A nanobody against the protein O13800

An exposed strand flanked by helices poses a mixed chemical problem. A binder must satisfy backbone hydrogen bonds, cover nonpolar side chains and accommodate nearby charges, all in one pose. Here a nanobody faces such a site on the protein with UniProt accession O13800. All structures and binding effects come from a predictive model's assessment of the interface, and none is measured.

The target sequence is MNQVTQFSGNSANLMLYWILKSYYSRFDRIMWIDTLGTFNPAALPLPCLEKTMLVRSFDAQGLKDAVDELESNLKSSEDQAYALCIDSFSNPIGLLMAQGNISFAHAFMMTLGRKCRILTRKFRLAVYLSTSLVYIKQLHLSKPALGNSWPFCLDHSYILEDQQHNKCLVHCNQSRKDLLGCSQLFLLLKGSFTHEYLTIDFYNGTPVSVSSKLHVSPSLYHSSTLNSPS

The starting nanobody is DVQLVESGGGLVQPGGSLRLSCAASGRTFSSYAVGWFRQAPGKEREFIGAITSRGSTEYYALSVKGRFTISRDNSKNTLYLQMNSLRPEDTAVYYCAARYGSRAIFYEDYDYWGQGTLVTVSS

Predicted starting complex, target first:
């Protein structure tokens, strides 16, 4: 709801499907940008698909062009509510970085991220995006990709940590107190995520339930329970 | 300039399949973003899908995704629309369109249009 929300991890796209499956009636139009070629239309109800534009793009310029297309649609339909889903944002940016000029790729990424955030303030737009995790060997933990400046483009960030038995823990990584999303999805609205966990059950890659739990084990709080304790 | 000619329309039974072709002539086909639209009687022209000039980005209206597939063959300067599991509500005139540069889904942003080919889905 007028916010930029990031989900990070191998199962992050399943959270995007869950959000649309749960809330597509709140949006007049949906754009899904698939940068991995993995979009599964069977994961969404037919009424959701009927209002969805799928964009398949495997490079950073195609991602930017799709956001520019969305901006044009927003300007011509200012009374409509939109959702933008990007699965994944990190893949085409990472490919751009691998092509050589890291400073250009970083500027491209930050410009695009700021644009998404500005659009959520000007229009009735919610942005949900997925990113990979990177392992930081010196800290023995994983964190969202794209470096230290990227979070300034986000209102919310969640880390999805895969578990056994097709479960996933959702850990709030970043939240702005004055920006309230859908309350049942984001227990971060209670101000502290160190004792708030969302458990998502998956069946064949599809989220089937989301629950919140307070995990009170003292041994798990020495190093965030969603970060690897190793 | 580019000139576009659709073909392959006709009468087909519900549940059937049809493949539309759009032959392009004139300037280099690969320099254009190309797409398919349709217009049913009494309705506004509806976007179906498109492929950018760079060829790596595809747009689909998901109301038909899973039944319709867009492809292009630059060696033959041809755009295709494969339509499967056809329904009576797919009855429309189908248009091929082209534009130079970045893409938009509104028909006002396409510069070159074919004449259209009629698809009728009826028992």
């Amino acid at each position: 709801m007028n916010q930029v929300t990031q989900f990070s991890g191998n199962s992050a796209n399943l959270m995007l499907y869950w959000i649309l499956k749960s809330y597509y009636s709140r949006f007049d139009r949906i754009m899904w940008i698939d940068t991995l070629g993995t979009f599964n239309p069977a994961a969404l109800p037919l009424p959701c698909l009927e209002k969805t534009m799928l964009v398949r793009s495997f490079d950073a310029q195609g991602l930017k062009d799709a956001v520019d297309e969305l901006e044009s649609n927003l300007k011509s339909s200012e009374d409509q509510a939109y959702a933008l889903c990007i699965d994944s944002f990190s893949n085409p940016i990472g490919l751009l970085m691998a092509q050589g000029n890291i400073s250009f790729a970083h500027a491209f990424m930050m410009t695009l991220g700021r644009k998404c955030r500005i659009l959520t303030r000007k229009f009735r737009l919610a942005v949900y995006l997925s990113t990979s995790l990177v392992y930081i060997k010196q800290l023995h933990l994983s964190k969202p990709a794209l470096g230290n400046s990227w979070p300034f483009c986000l209102d919310h960030s969640y880390i999805l940590e895969d578990q056994q038995h097709n479960k996933c823990l959702v850990h709030c990584n970043q939240s702005r107190k004055d920006l309230l999303g859908c309350s049942q999805l984001f227990l971060l609205l209670k101000g502290s995520f160190t004792h708030e966990y969302l458990t998502i059950d998956f069946y064949n890659g599809t989220p089937v339930s989301v629950s919140s739990k307070l995990h009170v084990s003292p041994s798990l709080y020495h190093s965030s329970t969603l970060n690897s304790p190793s | 300039d580019v000139q576009l000619v659709e073909s392959g329309g006709g009468l087909v039974q519900p549940g059937g399949s049809l493949r539309l072709s759009c032959a392009a002539s004139g300037r280099t086909f690969s320099s254009y973003a190309v797409g398919w639209f349709r217009q049913a009687p009494g309705k506004e022209r509806e976007f179906i899908g498109a492929i950018t000039s760079r060829g790596s980005t595809e747009y689909y209206a998901l109301s038909v995704k899973g039944r319709f597939t867009i492809s292009r063959d630059n060696s033959k300067n041809t755009l295709y629309l494969q339509m499967n599991s056809l329904r009576p509500e797919d009855t429309a005139v189908y248009y091929c369109a082209a534009r130079y540069g970045s893409r938009a889904i509104f028909y006002e942003d396409y510069d070159y249009w074919g004449q259209g080919t009629l698809v009728t889905v009826s028992s």

Numbering runs sequentially along each chain, without an antibody scheme. Initially, binder Glu58, Tyr60 and Leu62, spanning the end of CDR2 and the adjoining framework, pair backbones with target Arg56, Leu54 and Thr52. Binder Glu58 also forms a salt bridge with target Arg56, while CDR3 meets the helix bearing target Glu69. Each mutant is built on and compared with the baseline, the best design so far.

The first mutant has phenylalanine in place of Leu62 and glutamate in place of Val64. Leu62 lies against target Phe39, Leu49, Thr52 and Leu54, while Val64 has no lasting contact. Predicted affinity increases, and both mutations enter the baseline. Phe62 gives up the Thr52 backbone bond but reaches target Pro41. Wider nonpolar coverage may help, although its effect cannot be separated from that of Glu64, which stays off the target.

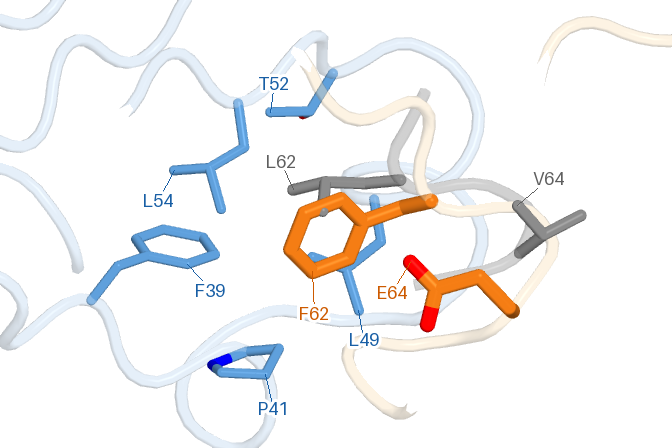
Phenylalanine replaces Leu62 and glutamate replaces Val64, with old side chains gray, new ones orange, and target residues including Phe39, Pro41 and Leu49 blue. Each close-up shows one of several predicted models, with close polar atoms joined by dashes; only those that persist from model to model count as bonds in the text.

Next, asparagine stands in place of Ser56, which grazes target residues 56 to 59, and tyrosine in place of Phe106, which touches target Met53, Glu69 and Asn73. The mutant ranks about the same and is set aside. Asn56 hydrogen-bonds to target Phe58 and Asp59, and Tyr106 to target Arg29. Lost framework packing around target Phe39, Pro41 and Leu54 may offset these bonds.

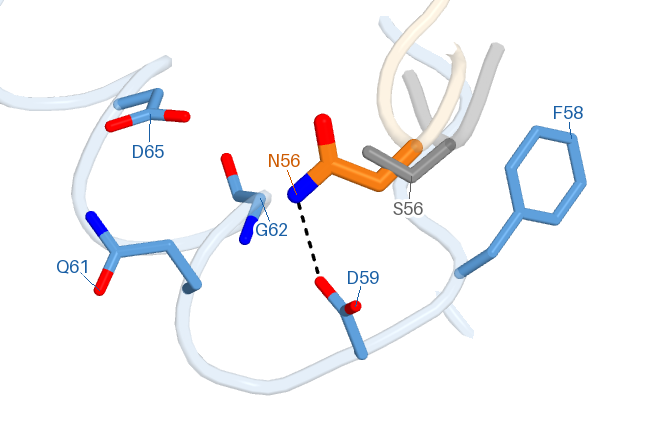
Asparagine replaces Ser56 near target Phe58 and Asp59.

The third mutant carries phenylalanine in place of Tyr59, which rests on target Met53 and Val55, and valine in place of Phe62, which covers the target's Phe39 patch. It is a poorer predicted binder. Phe59 adds contact with target Glu69 and Val62 restores the Thr52 backbone bond, but binder Glu58 loses its salt bridge, a plausible cost.

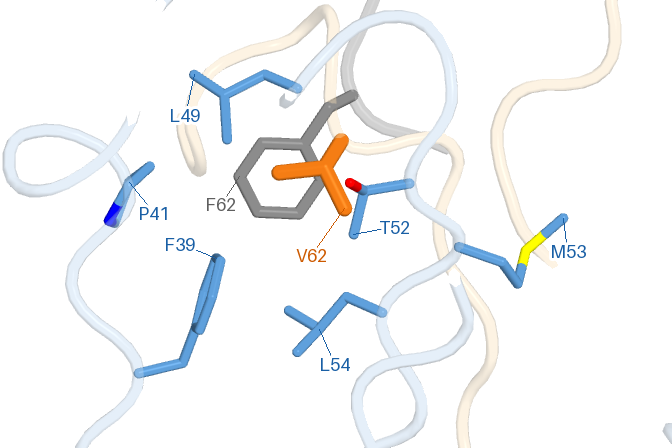
Valine replaces Phe62 beside target Phe39, Leu49, Thr52 and Leu54.

Another mutant combines tyrosine in place of Lys65, threonine in place of Ser102 and leucine in place of Ala104. Lys65 touches target Leu46, Ser102 has no regular partner, and Ala104 skims target Glu69. Predicted affinity is essentially unchanged, and the baseline stands. Thr102 meets target Asp65 and the Leu104 backbone bonds to Glu69, but binder Phe62 leaves Phe39 and Pro41, perhaps cancelling the gains.

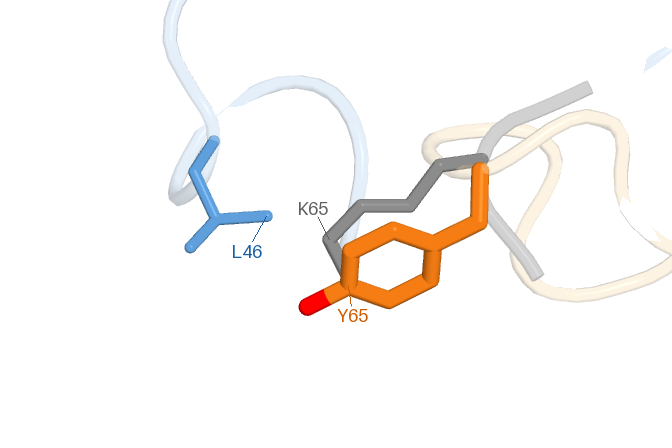
Tyrosine replaces Lys65 near target Leu46.

The fifth mutant has asparagine in place of Ser56, phenylalanine in place of Tyr59, tryptophan in place of Lys65 and leucine in place of Ala104. The serine and alanine make only glancing contact, Tyr59 covers target Met53 and Val55, and Lys65 meets target Leu46. It ranks better and becomes the baseline. Trp65 spreads over target Phe39, Pro41 and Leu54, Asn56 bonds to Phe58 and Asp59, and Phe59 and Leu104 press against the Glu69 helix. Burying the large indole plausibly helps, but although only tryptophan is previously untried, the gain belongs to the combination.

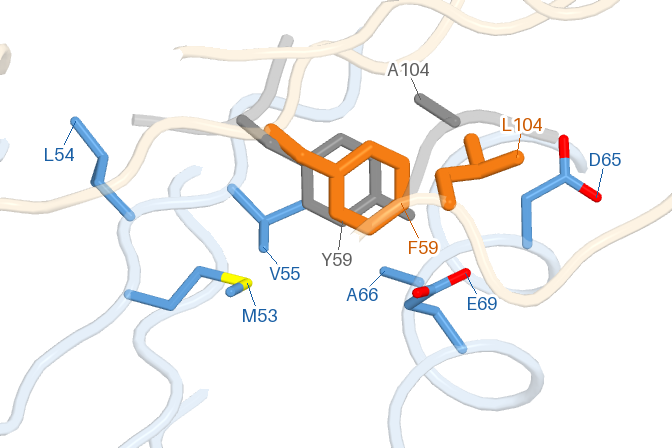
Phenylalanine replaces Tyr59 and leucine replaces Ala104 near target Val55, Ala66 and Glu69.

Methionine in place of Gly55 then accompanies lysine in place of Leu104 and threonine in place of Ile105. Gly55 brushes target Phe58, Leu104 holds Glu69, and Ile105 rests on Met53. Predicted affinity decreases. Met55 adds little, while Lys104 and Thr105 shift to target Ser72 and Asn73. Losing nonpolar contact and CDR3 backbone bonds to Glu69 probably outweighs a new salt bridge from binder Arg99.

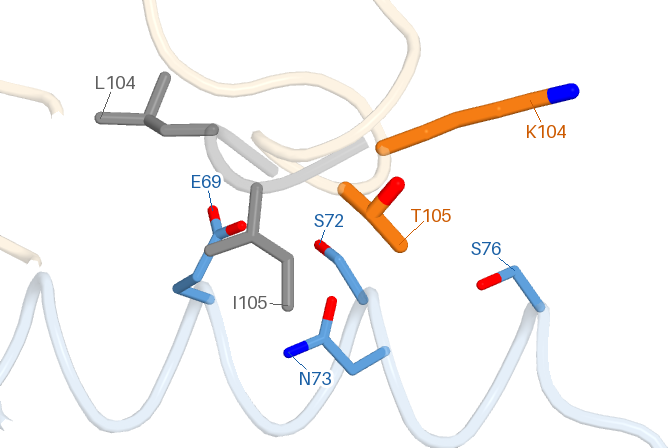
Lysine replaces Leu104 and threonine replaces Ile105 near target Glu69, Ser72 and Asn73, with the old binder overlaid on the new pose.

The seventh mutant puts glutamine in place of Asn56, alanine in place of Thr57 and leucine in place of Phe59. On the target, Asn56 bonds to Phe58 and Asp59, Thr57 bonds to Gly62, and Phe59 touches Val55, Ala66 and Glu69. The ranking hardly moves, so none is kept. Gln56 trades Asp59 for target Asp65, Ala57 sits against Gly62, and Leu59 covers Met53, Val55 and Glu69. These appear to be even exchanges.

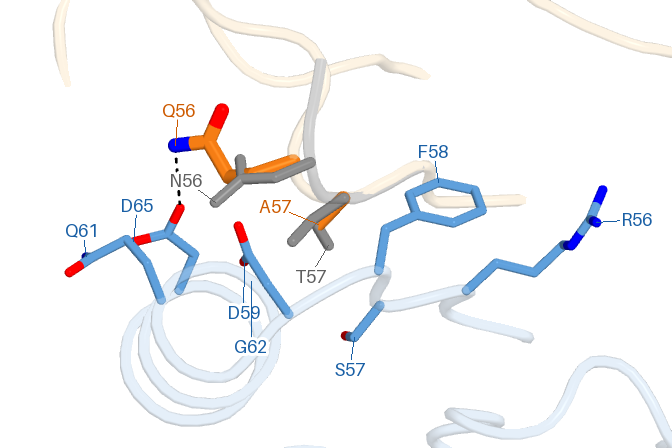
Glutamine replaces Asn56 and alanine replaces Thr57 near target Phe58, Asp59, Gly62 and Asp65.

The next has phenylalanine in place of Arg27, valine in place of Phe62 and methionine in place of Ile105. Arg27, in CDR1, lies outside the interface, Phe62 now touches target Leu46, Leu49 and Glu50, and Ile105 meets Met53. This is a slightly better predicted binder, and all three mutations carry forward. Phe27 finds no partner, Met105 keeps Met53, and Val62 regains the Thr52 backbone bond and contact with Phe39 and Leu54. Valine appeared earlier in a poorer mutant, so any benefit from it may depend on its neighbours, which now include binder Trp65.

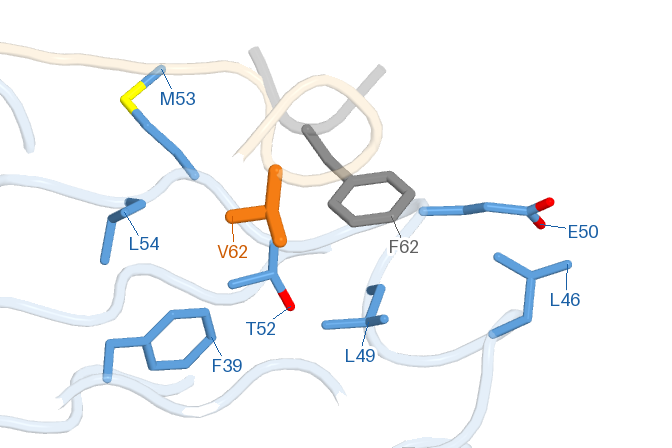
Valine replaces Phe62 among target Phe39, Leu46, Leu49, Thr52 and Leu54.

The ninth mutant has arginine in place of Phe27, tyrosine in place of Trp65 and phenylalanine in place of Met105. Phe27 is unengaged, Trp65 covers target Phe39, Pro41, Leu54 and Arg56, and Met105 touches Met53. It ranks slightly worse. Tyr65 misses Pro41, Phe105 extends to target Met31, Glu69 and Asn73, and the CDR2 hydrogen bonds rearrange. These contacts offer no clear explanation.

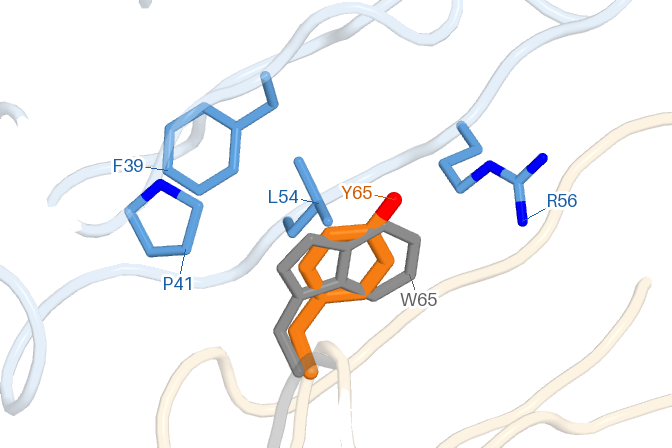
Tyrosine replaces Trp65 near target Phe39, Pro41, Leu54 and Arg56.

Tyrosine in place of Trp65 is then tried alone, against those same target partners. Predicted affinity stays level, and the baseline retains tryptophan. Tyr65 covers Phe39, Pro41 and Leu54, suggesting that the smaller ring suffices and did not by itself cause the preceding decline.

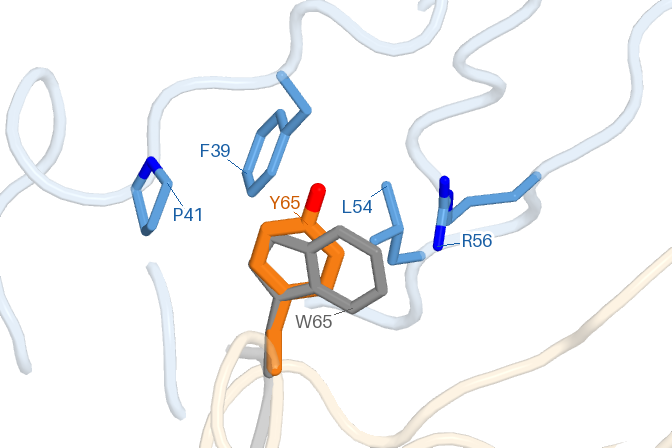
Tyrosine in place of Trp65 is shown with target Phe39, Pro41 and Leu54.

The eleventh mutant has histidine in place of Leu104, which lies against target Glu69, and tyrosine in place of Met105, which touches target Met53. A poorer predicted binder results. Both new residues bond to Glu69 through their backbones, and His104 also bonds to target Ser72, but position 105 leaves Met53. The polar rings may be inadequate substitutes for aliphatic packing.

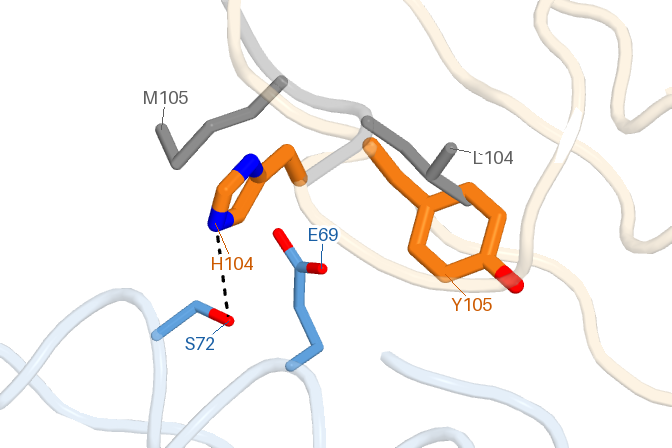
Histidine replaces Leu104 and tyrosine replaces Met105 near target Glu69 and Ser72, with the old binder overlaid on the new pose.

Tyrosine in place of Trp65 returns, paired with threonine in place of Ser102. Trp65 covers the target's Phe39 patch, while Ser102 only skims target Asp68, Glu69 and Ser72. Predicted affinity increases slightly, and both join the baseline. Tyr65 retains only Pro41, whereas Thr102 leans on Asp68 and hydrogen-bonds to Ser72. Since tyrosine alone was neutral, threonine probably supplies the gain. In the fourth mutant, which showed no net benefit, it met target Asp65 instead.

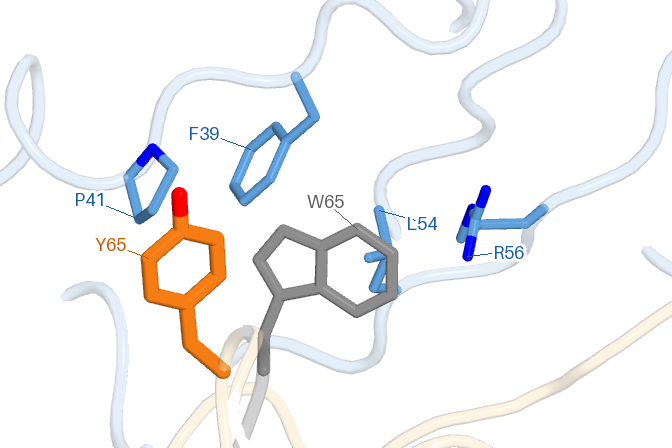
Tyrosine replaces Trp65 beside target Phe39, Pro41, Leu54 and Arg56.

Methionine in place of Phe106 changes a residue that now scarcely reaches target Asn73. The mutant ranks about equally and is not adopted. Met106 merely grazes target Arg29, consistent with a peripheral position.

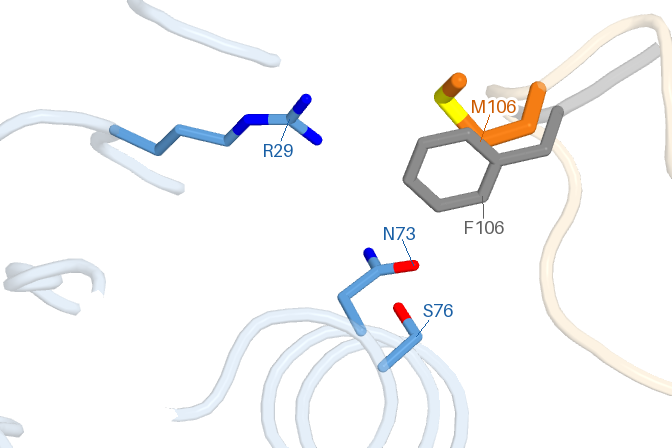
Methionine replaces Phe106 near target Arg29, Asn73 and Ser76.

Another mutant has tyrosine in place of Asn56, glutamine in place of Glu58 and glutamine in place of Arg103. Asn56 bonds to target Ser57, Asp59 and Asp65, Glu58 pairs with Arg56, and Arg103 contacts Glu69 and Ser72. It ranks worse. Tyr56 exchanges its hydrogen bonds for contact with target Gln61, and Gln58 keeps the backbone pairing without the salt bridge. These losses likely exceed the value of a new bond from Gln103 to target Ser76.

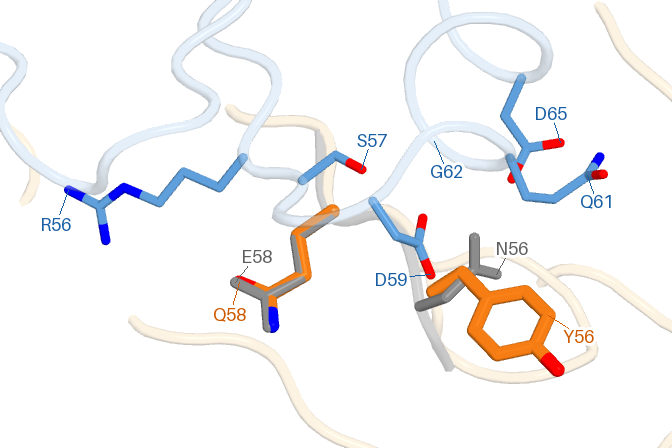
Tyrosine replaces Asn56 and glutamine replaces Glu58 near target Arg56, Asp59, Gln61 and Asp65.

The best design is the twelfth mutant, a far better predicted binder than the starting nanobody, with a confidently modelled interface. It carries Phe27, Asn56, Phe59, Val62, Glu64, Tyr65, Thr102, Leu104 and Met105.

Its sequence is DVQLVESGGGLVQPGGSLRLSCAASGFTFSSYAVGWFRQAPGKEREFIGAITSRGNTEFYAVSEYGRFTISRDNSKNTLYLQMNSLRPEDTAVYYCAARYGTRLMFYEDYDYWGQGTLVTVSS

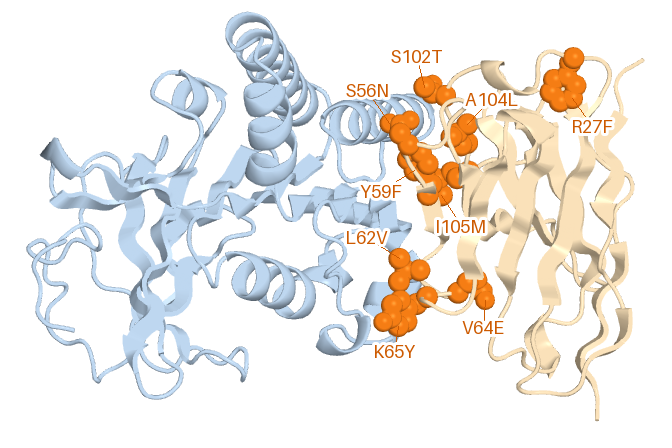
The final complex has the target in pale blue, the binder in pale orange, and side chains that differ from the start as orange spheres.

The predictions favor a binder whose positions 58, 60 and 62 pair backbones with the target strand, with glutamate at 58 facing target Arg56. Around this core, they favor an amide at 56 for the target's aspartates, a nonpolar side chain at 59 over Val55, and a nonpolar residue at 62 with an aromatic at 65 for the Phe39 and Pro41 patch. In CDR3 they favor threonine at 102 near target Ser72, backbone bonds from 103 and 104 to Glu69, and aliphatic chains at 104 and 105, the latter reaching Met53. Position 106 appears tolerant. The changes to avoid, though tested only in combinations, are polar side chains at 104 and 105, a bulky ring at 56 and loss of the charge at 58.